A tryptophan, set on a helix among proline, leucine and several basic residues, is the landmark of this binding site. The target is a winged helix-turn-helix transcriptional regulator from a Chloroflexota bacterium, possibly just one domain, and the binder is a 93-residue minibinder.

Target: MILRARRSVIRGDRPRRPTRRQAPTTRFGDASLAPSPAHIRSTIAAVVDQPDELRSIRVVHKALADVNRLRIVQRLAEGEATVSELIDRIGLSQPLVSWHLGRLRTAGLIHTRRVGRETVSRLLPEAFRAFAEYERKVLGLERREQAAS

Starting binder: RRRRRRDGDDDADEERELEQMLAVLAAFVESQAGDDDPEEQEKDLEQFLDFMLEHFSPRDIERAYRVVRRYARDPELRRMLPVLERLRRRLRR

Computed backbone of the complex, before any changes:
Amino acid sequence: MILRARRSVIRGDRPRRPTRRQAPTTRFGDASLAPSPAHIRSTIAAVVDQPDELRSIRVVHKALADVNRLRIVQRLAEGEATVSELIDRIGLSQPLVSWHLGRLRTAGLIHTRRVGRETVSRLLPEAFRAFAEYERKVLGLERREQAAS
Amino acid sequence: RRRRRRDGDDDADEERELEQMLAVLAAFVESQAGDDDPEEQEKDLEQFLDFMLEHFSPRDIERAYRVVRRYARDPELRRMLPVLERLRRRLRR
Repeated sequence: MILRARRSVIRGDRPRRPTRRQAPTTRFGDASLAPSPAHIRSTIAAVVDQPDELRSIRVVHKALADVNRLRIVQRLAEGEATVSELIDRIGLSQPLVSWHLGRLRTAGLIHTRRVGRETVSRLLPEAFRAFAEYERKVLGLERREQAAS
Repeated sequence: RRRRRRDGDDDADEERELEQMLAVLAAFVESQAGDDDPEEQEKDLEQFLDFMLEHFSPRDIERAYRVVRRYARDPELRRMLPVLERLRRRLRR
């Protein structure tokens, strides 16, 4: 993935900045907010008003926010592995390794299959690549690239 | 099978299962720390409850609950109580 150079005369150009209005911040002791139903609804809306796209990004980051899960990903990048091989490599108990694999699988980062009584896991490198592209798009980190196409 | 395994040597197996269960509980509770998204917390919790019921027996889960409740002065163990209470509720269904 390569970011394209953009025009050197940037500042005269044009970026439309989105205008974002924030609800006023209240301080301790502001009694005018406590009894109003409209203020209660505004507070609830602010808490639940998270874009689904940001939640999708967060799910993947939460799946990777554990050093042992990152170590599992590193080992699977070398080739597929059984739970027993991961136990030996990482030094965690079988239930804990299995729990971590479940978190990675639910996030769509690995594929698992059963072979006899063992579970074999493999990395999905395309999922990591797709996530990197998705994250950059949602966070607005590739707008200059899109303008060049 | 439980009756025949009330000898002292089988207590070591039960202790090992308890330690493994507490380690998984600790990993889950730690993963939820600082998370203020209730929808995601509930989704993660349901996934965890399904995992626990798949990997541990009801007897071991009840034993873990009794141990954690007995030592609930420990903040790490105390944070496991809400999860274990949800798990026990699932067992009663």

All structures and outcomes here are computed, not measured. Every replacement is in the binder, and each design is built on and compared with the running best.

## Design 1

Q: Ala23, on the binder's first helix, grazes the target's Leu96. What follows from alanine 23 to leucine?

A: The modelled interface deteriorates. Leu23 finds no steady partner, so its greasy bulk apparently goes unused. Binder Glu39 gains a salt bridge to target Arg55, but the starting design remains the running best.

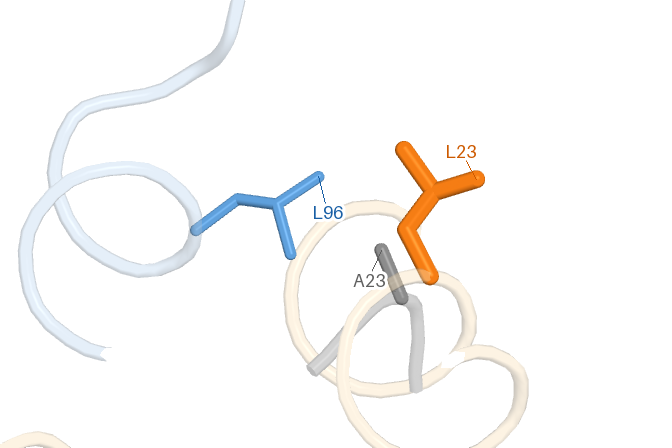
Alanine 23 to leucine near Leu96, with the old side chain gray, the new one orange and target residues blue. Throughout, dashed lines are the polar contacts of just the one model drawn; only those that persist from model to model count as bonds in the text.

## Design 2

Q: On the second helix, Gln47 packs against the target's Trp99 and Thr106, hydrogen bonding to the latter, while His55 brushes Gln94 and Ser98. What about glutamine 47 to glutamate with histidine 55 to glutamate?

A: The modelled interface improves, and both replacements carry forward. In a shifted pose, Glu47 only skims its partners, while Glu55 hydrogen bonds to target Gln94 and rests on Pro95. These new contacts may explain the gain, though the pair alone cannot assign credit.

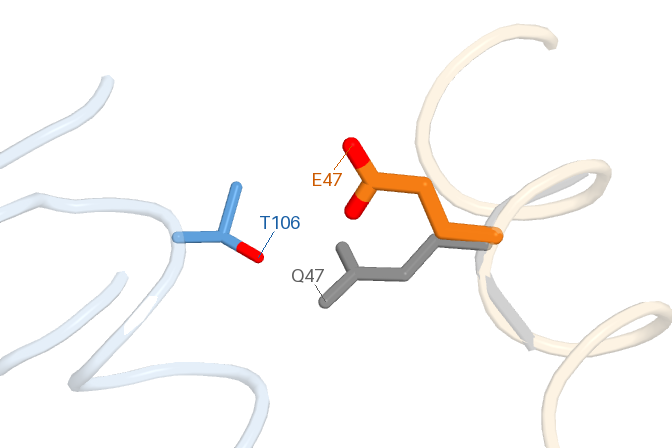
Glutamine 47 to glutamate near target Thr106, with the old binder laid onto the new pose.

## Design 3

Q: Ala27, on the first helix, lightly touches target Leu96, and loop residue Asp35 forms salt bridges with Arg58 and Lys62. How does alanine 27 to arginine fare with aspartate 35 to tryptophan?

A: Together they make the modelled interface deteriorate. The pose moves, with Arg27 pairing with target Asp66 and packing on Leu96. Trp35 lies against Arg58 and Lys62 but cannot balance their charge, a possible cost.

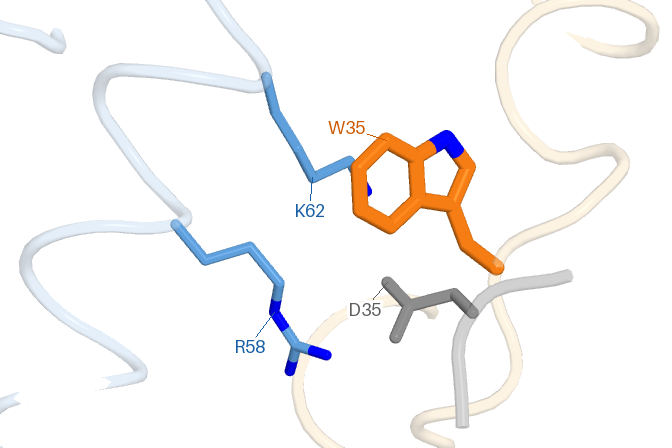
Aspartate 35 to tryptophan beside target Arg58 and Lys62.

## Design 4

Q: Glu39, on the second helix, has no steady target contact. What does glutamate 39 to alanine do?

A: The modelled interface deteriorates and the pose shifts. Ala39 has no partner either, so contacts do not explain this. Longer-range attraction to the basic target may have weakened.

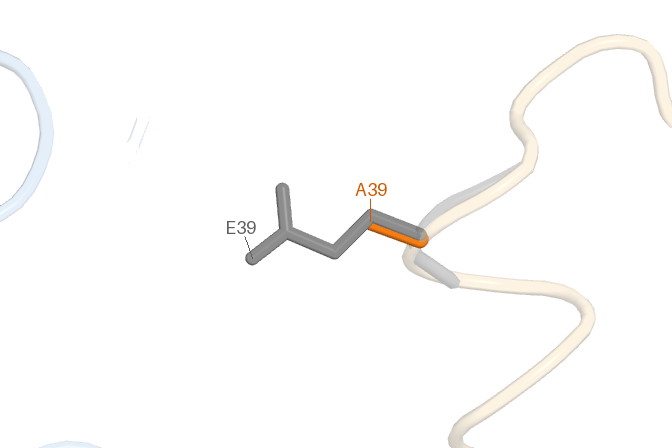
Glutamate 39 to alanine, with the old binder laid onto the new pose and no target residue near enough to draw.

## Design 5

Q: Ala27 grazes target Leu96, and Phe51, on the second helix, sits against Pro95, Ser98 and Trp99. What comes of alanine 27 to serine with phenylalanine 51 to methionine?

A: The modelled interface deteriorates sharply, and the binder cannot be placed reliably. Losing the flat ring is a plausible cause, but the serine may contribute.

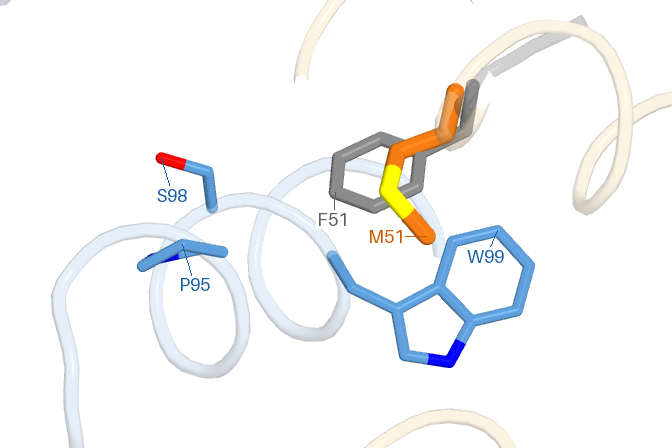
Phenylalanine 51 to methionine near target Pro95, Ser98 and Trp99, with the variant laid onto the earlier pose.

## Design 6

Q: On the second helix, Asp44 pairs with target Lys62 and Phe48 leans on Trp99. What about aspartate 44 to phenylalanine with phenylalanine 48 to alanine?

A: A large deterioration of the modelled interface follows. In the altered pose, Phe44 meets target Trp99 and Arg103, and Ala48 still touches Trp99. The relocated ring probably cannot make up for a lost salt bridge and thinner packing at 48.

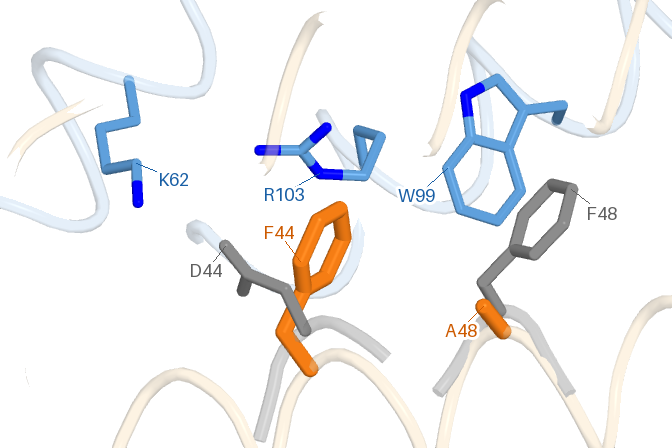
Aspartate 44 to phenylalanine and phenylalanine 48 to alanine, with target Lys62, Trp99 and Arg103.

## Design 7

Q: Glu55 hydrogen bonds to target Gln94 and packs on Pro95. What happens with glutamate 55 to histidine?

A: With this reversal, the modelled interface deteriorates. The pose shifts, and His55 merely brushes target Gln94 and Ser98. This isolates Glu55 as a contributor, probably through its hydrogen bond and packing.

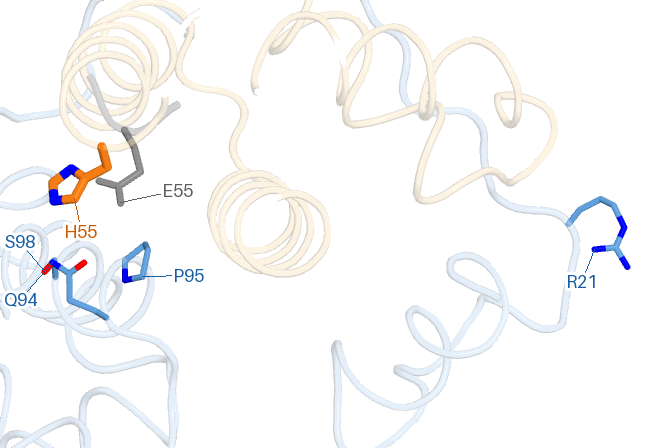
Glutamate 55 to histidine, with target Arg21, Gln94, Pro95 and Ser98.

## Design 8

Q: Gln20, on the first helix, rests on target Ser93 and Pro95, while loop residue Asp37 bridges to Arg55 and Arg58. How does glutamine 20 to methionine fare with aspartate 37 to glutamine?

A: The modelled interface deteriorates severely, leaving no trustworthy pose. Removing the charge facing the arginines could be responsible, as could losing the polar tip at 20.

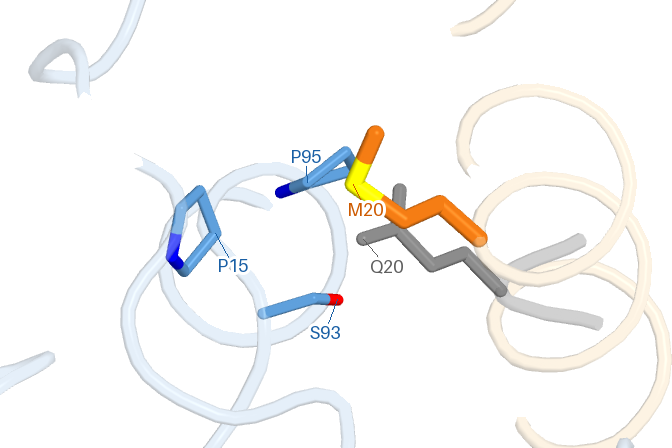
Glutamine 20 to methionine, with target Pro15, Ser93 and Pro95.

## Design 9

Q: Phe51 packs against target Pro95, Ser98 and Trp99. What does phenylalanine 51 to leucine do?

A: This alone makes the modelled interface deteriorate greatly. Leu51 keeps target Ser98 and Trp99 but loses Pro95. As the pose moves, binder Ser31 meets Trp99 and Val24 leaves it. Taken with the methionine design, this suggests the spot needs a broad aromatic ring.

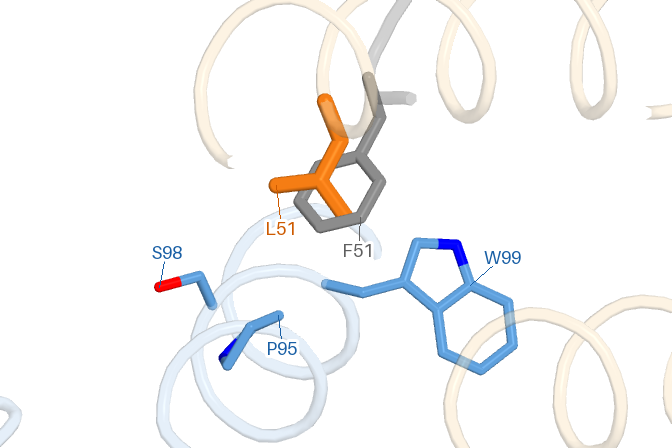
Phenylalanine 51 to leucine against target Pro95, Ser98 and Trp99.

## Design 10

Q: Neither Glu54, on the second helix, nor Glu76, on the fourth, steadily touches the target. What about glutamate 54 to tyrosine with glutamate 76 to threonine?

A: The modelled interface deteriorates. In a shifted pose, Tyr54 packs along target Ile2, Leu3 and Arg4, hydrogen bonding to the backbone of Ile2 and Arg4, while Thr76 stays free. Added contacts do not explain the decline, but lost negative charge might.

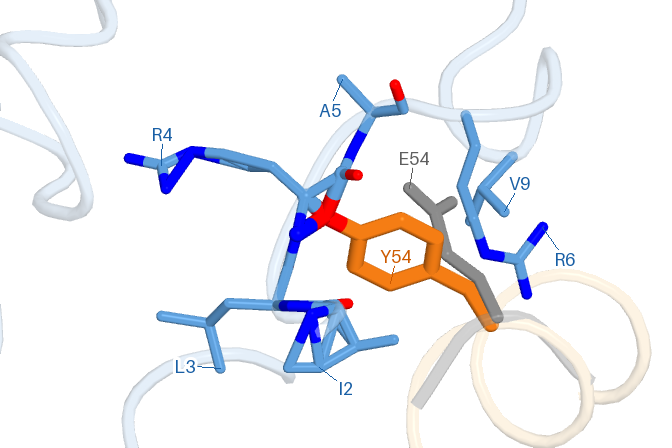
Glutamate 54 to tyrosine near target Ile2, Leu3 and Arg4, with the old binder laid onto the new pose.

## Design 11

Q: Gln20 lies against target Ser93 and Pro95. What follows from glutamine 20 to arginine?

A: The modelled interface deteriorates steeply. The binder repositions, and Arg20 keeps Pro95 but loses Ser93. A long, positive side chain seems a poor match here.

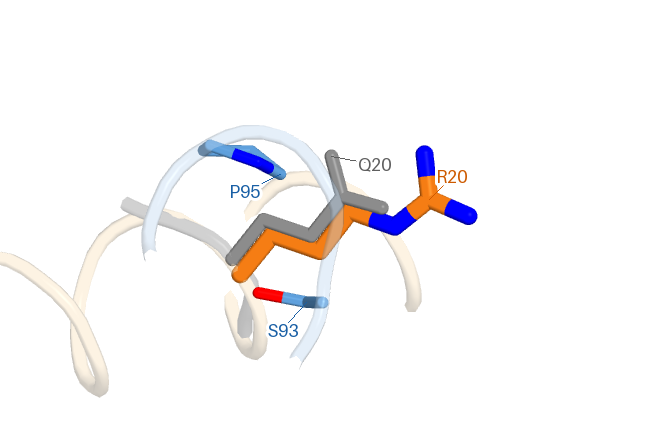
Glutamine 20 to arginine beside target Ser93 and Pro95.

## Design 12

Q: Ser31, on the first helix, just reaches target Arg103. What does serine 31 to glutamate do?

A: The modelled interface improves, making this the running best. Glu31 forms salt bridges with target Arg69 and Arg103, likely because it adds both reach and complementary charge. In the adjusted pose, binder Asp44 also pairs with Arg103, and Glu47 hydrogen bonds to Thr106.

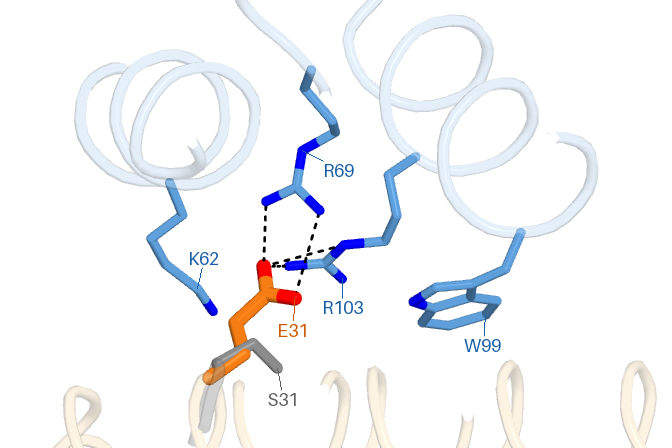
Serine 31 to glutamate among target Lys62, Arg69, Trp99 and Arg103, with the old binder laid onto the new pose.

## Design 13

Q: Glu47 now packs on target Trp99 and bonds to Thr106, while Arg79, on the fourth helix, has no steady partner. What about glutamate 47 to glutamine with arginine 79 to glutamate?

A: The modelled interface is essentially unchanged, and neither replacement is kept. The pose shifts, with Gln47 retaining those contacts and adding a hydrogen bond to the target's Gly102 backbone. Glu79 stays free. Position 47 seems to accept either amide or acid.

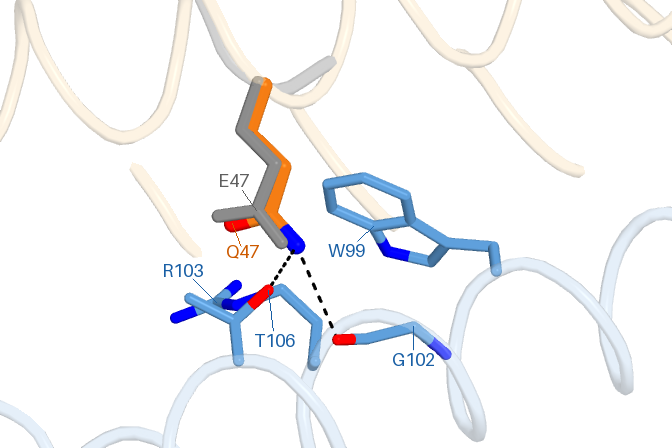
Glutamate 47 to glutamine near target Trp99, Gly102, Arg103 and Thr106, with the old binder laid onto the new pose.

## Design 14

Q: On the first helix, Ala23 and Glu30 currently lack steady target contacts. What comes of alanine 23 to glutamate with glutamate 30 to glutamine?

A: The modelled interface improves, and both join the running best. In the new pose, Glu23 packs on target Leu96 and hydrogen bonds to Ser93, a bond the earlier leucine could not offer. Gln30 has no steady partner, though its share cannot be separated.

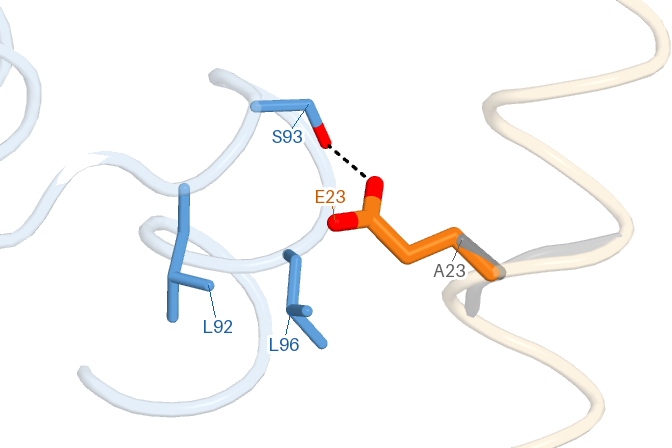
Alanine 23 to glutamate near target Leu92, Ser93 and Leu96, with the old binder laid onto the new pose.

## Design 15

Q: Gln20 still rests on target Ser93 and Pro95, and Pro38, on the second helix, has no steady contact. What about glutamine 20 to glutamate with proline 38 to glutamate?

A: The modelled interface holds about level, so the running best stands. Despite a pose shift, Glu20 keeps the same partners, probably because it shares glutamine's shape and polarity. Glu38 finds none.

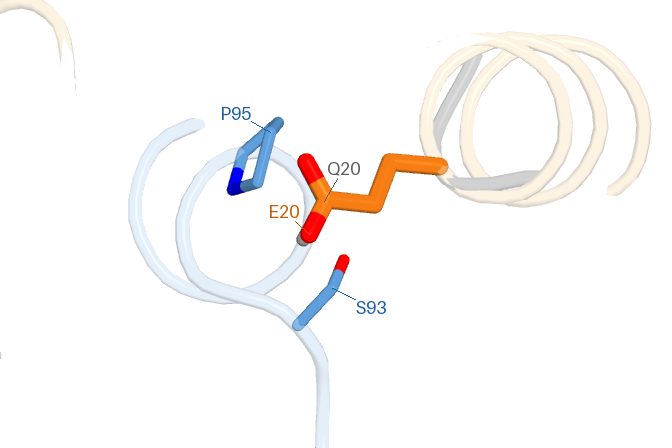
Glutamine 20 to glutamate beside target Ser93 and Pro95, with the old binder laid onto the new pose.

## What the target wants

Design 14 is the overall best, carrying Glu23, Gln30, Glu31, Glu47 and Glu55. Its modelled interface is confidently predicted and greatly improved over the start.

Final binder: RRRRRRDGDDDADEERELEQMLEVLAAFVQEQAGDDDPEEQEKDLEEFLDFMLEEFSPRDIERAYRVVRRYARDPELRRMLPVLERLRRRLRR

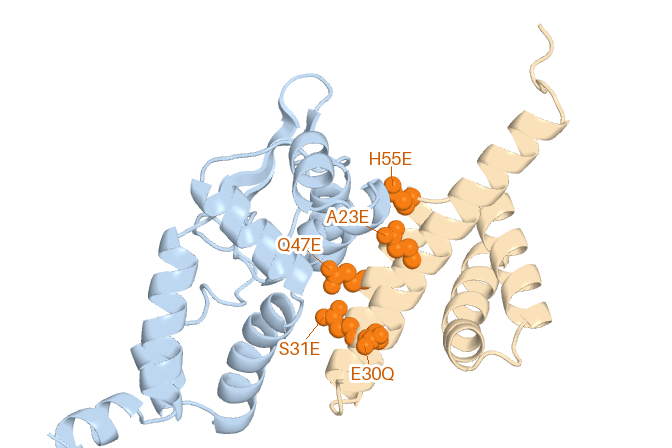
The final complex, with the target pale blue, the binder pale orange and side chains that differ from the start as orange spheres.

The predictions favor an aromatic center ringed by acids. Binder Phe51, with Val24, Phe28, Phe48 and Phe56, covers the target patch of Pro95, Leu96 and Trp99. Around it, binder Glu31 meets target Arg69 and Arg103, while Asp35, Asp36, Asp37, Glu39, Glu40 and Asp44 engage Arg55, Arg58, Lys62 and Arg103.

At the polar edges, the models favor glutamate at binder positions 23 and 55, bonding to target Ser93 and Gln94, and accept glutamine or glutamate at 20 and 47. They disfavor a nonaromatic residue at 51, arginine at 20, leucine at 23 and removal of the acids facing the basic patch, although most of those acids were replaced only in paired changes or not at all.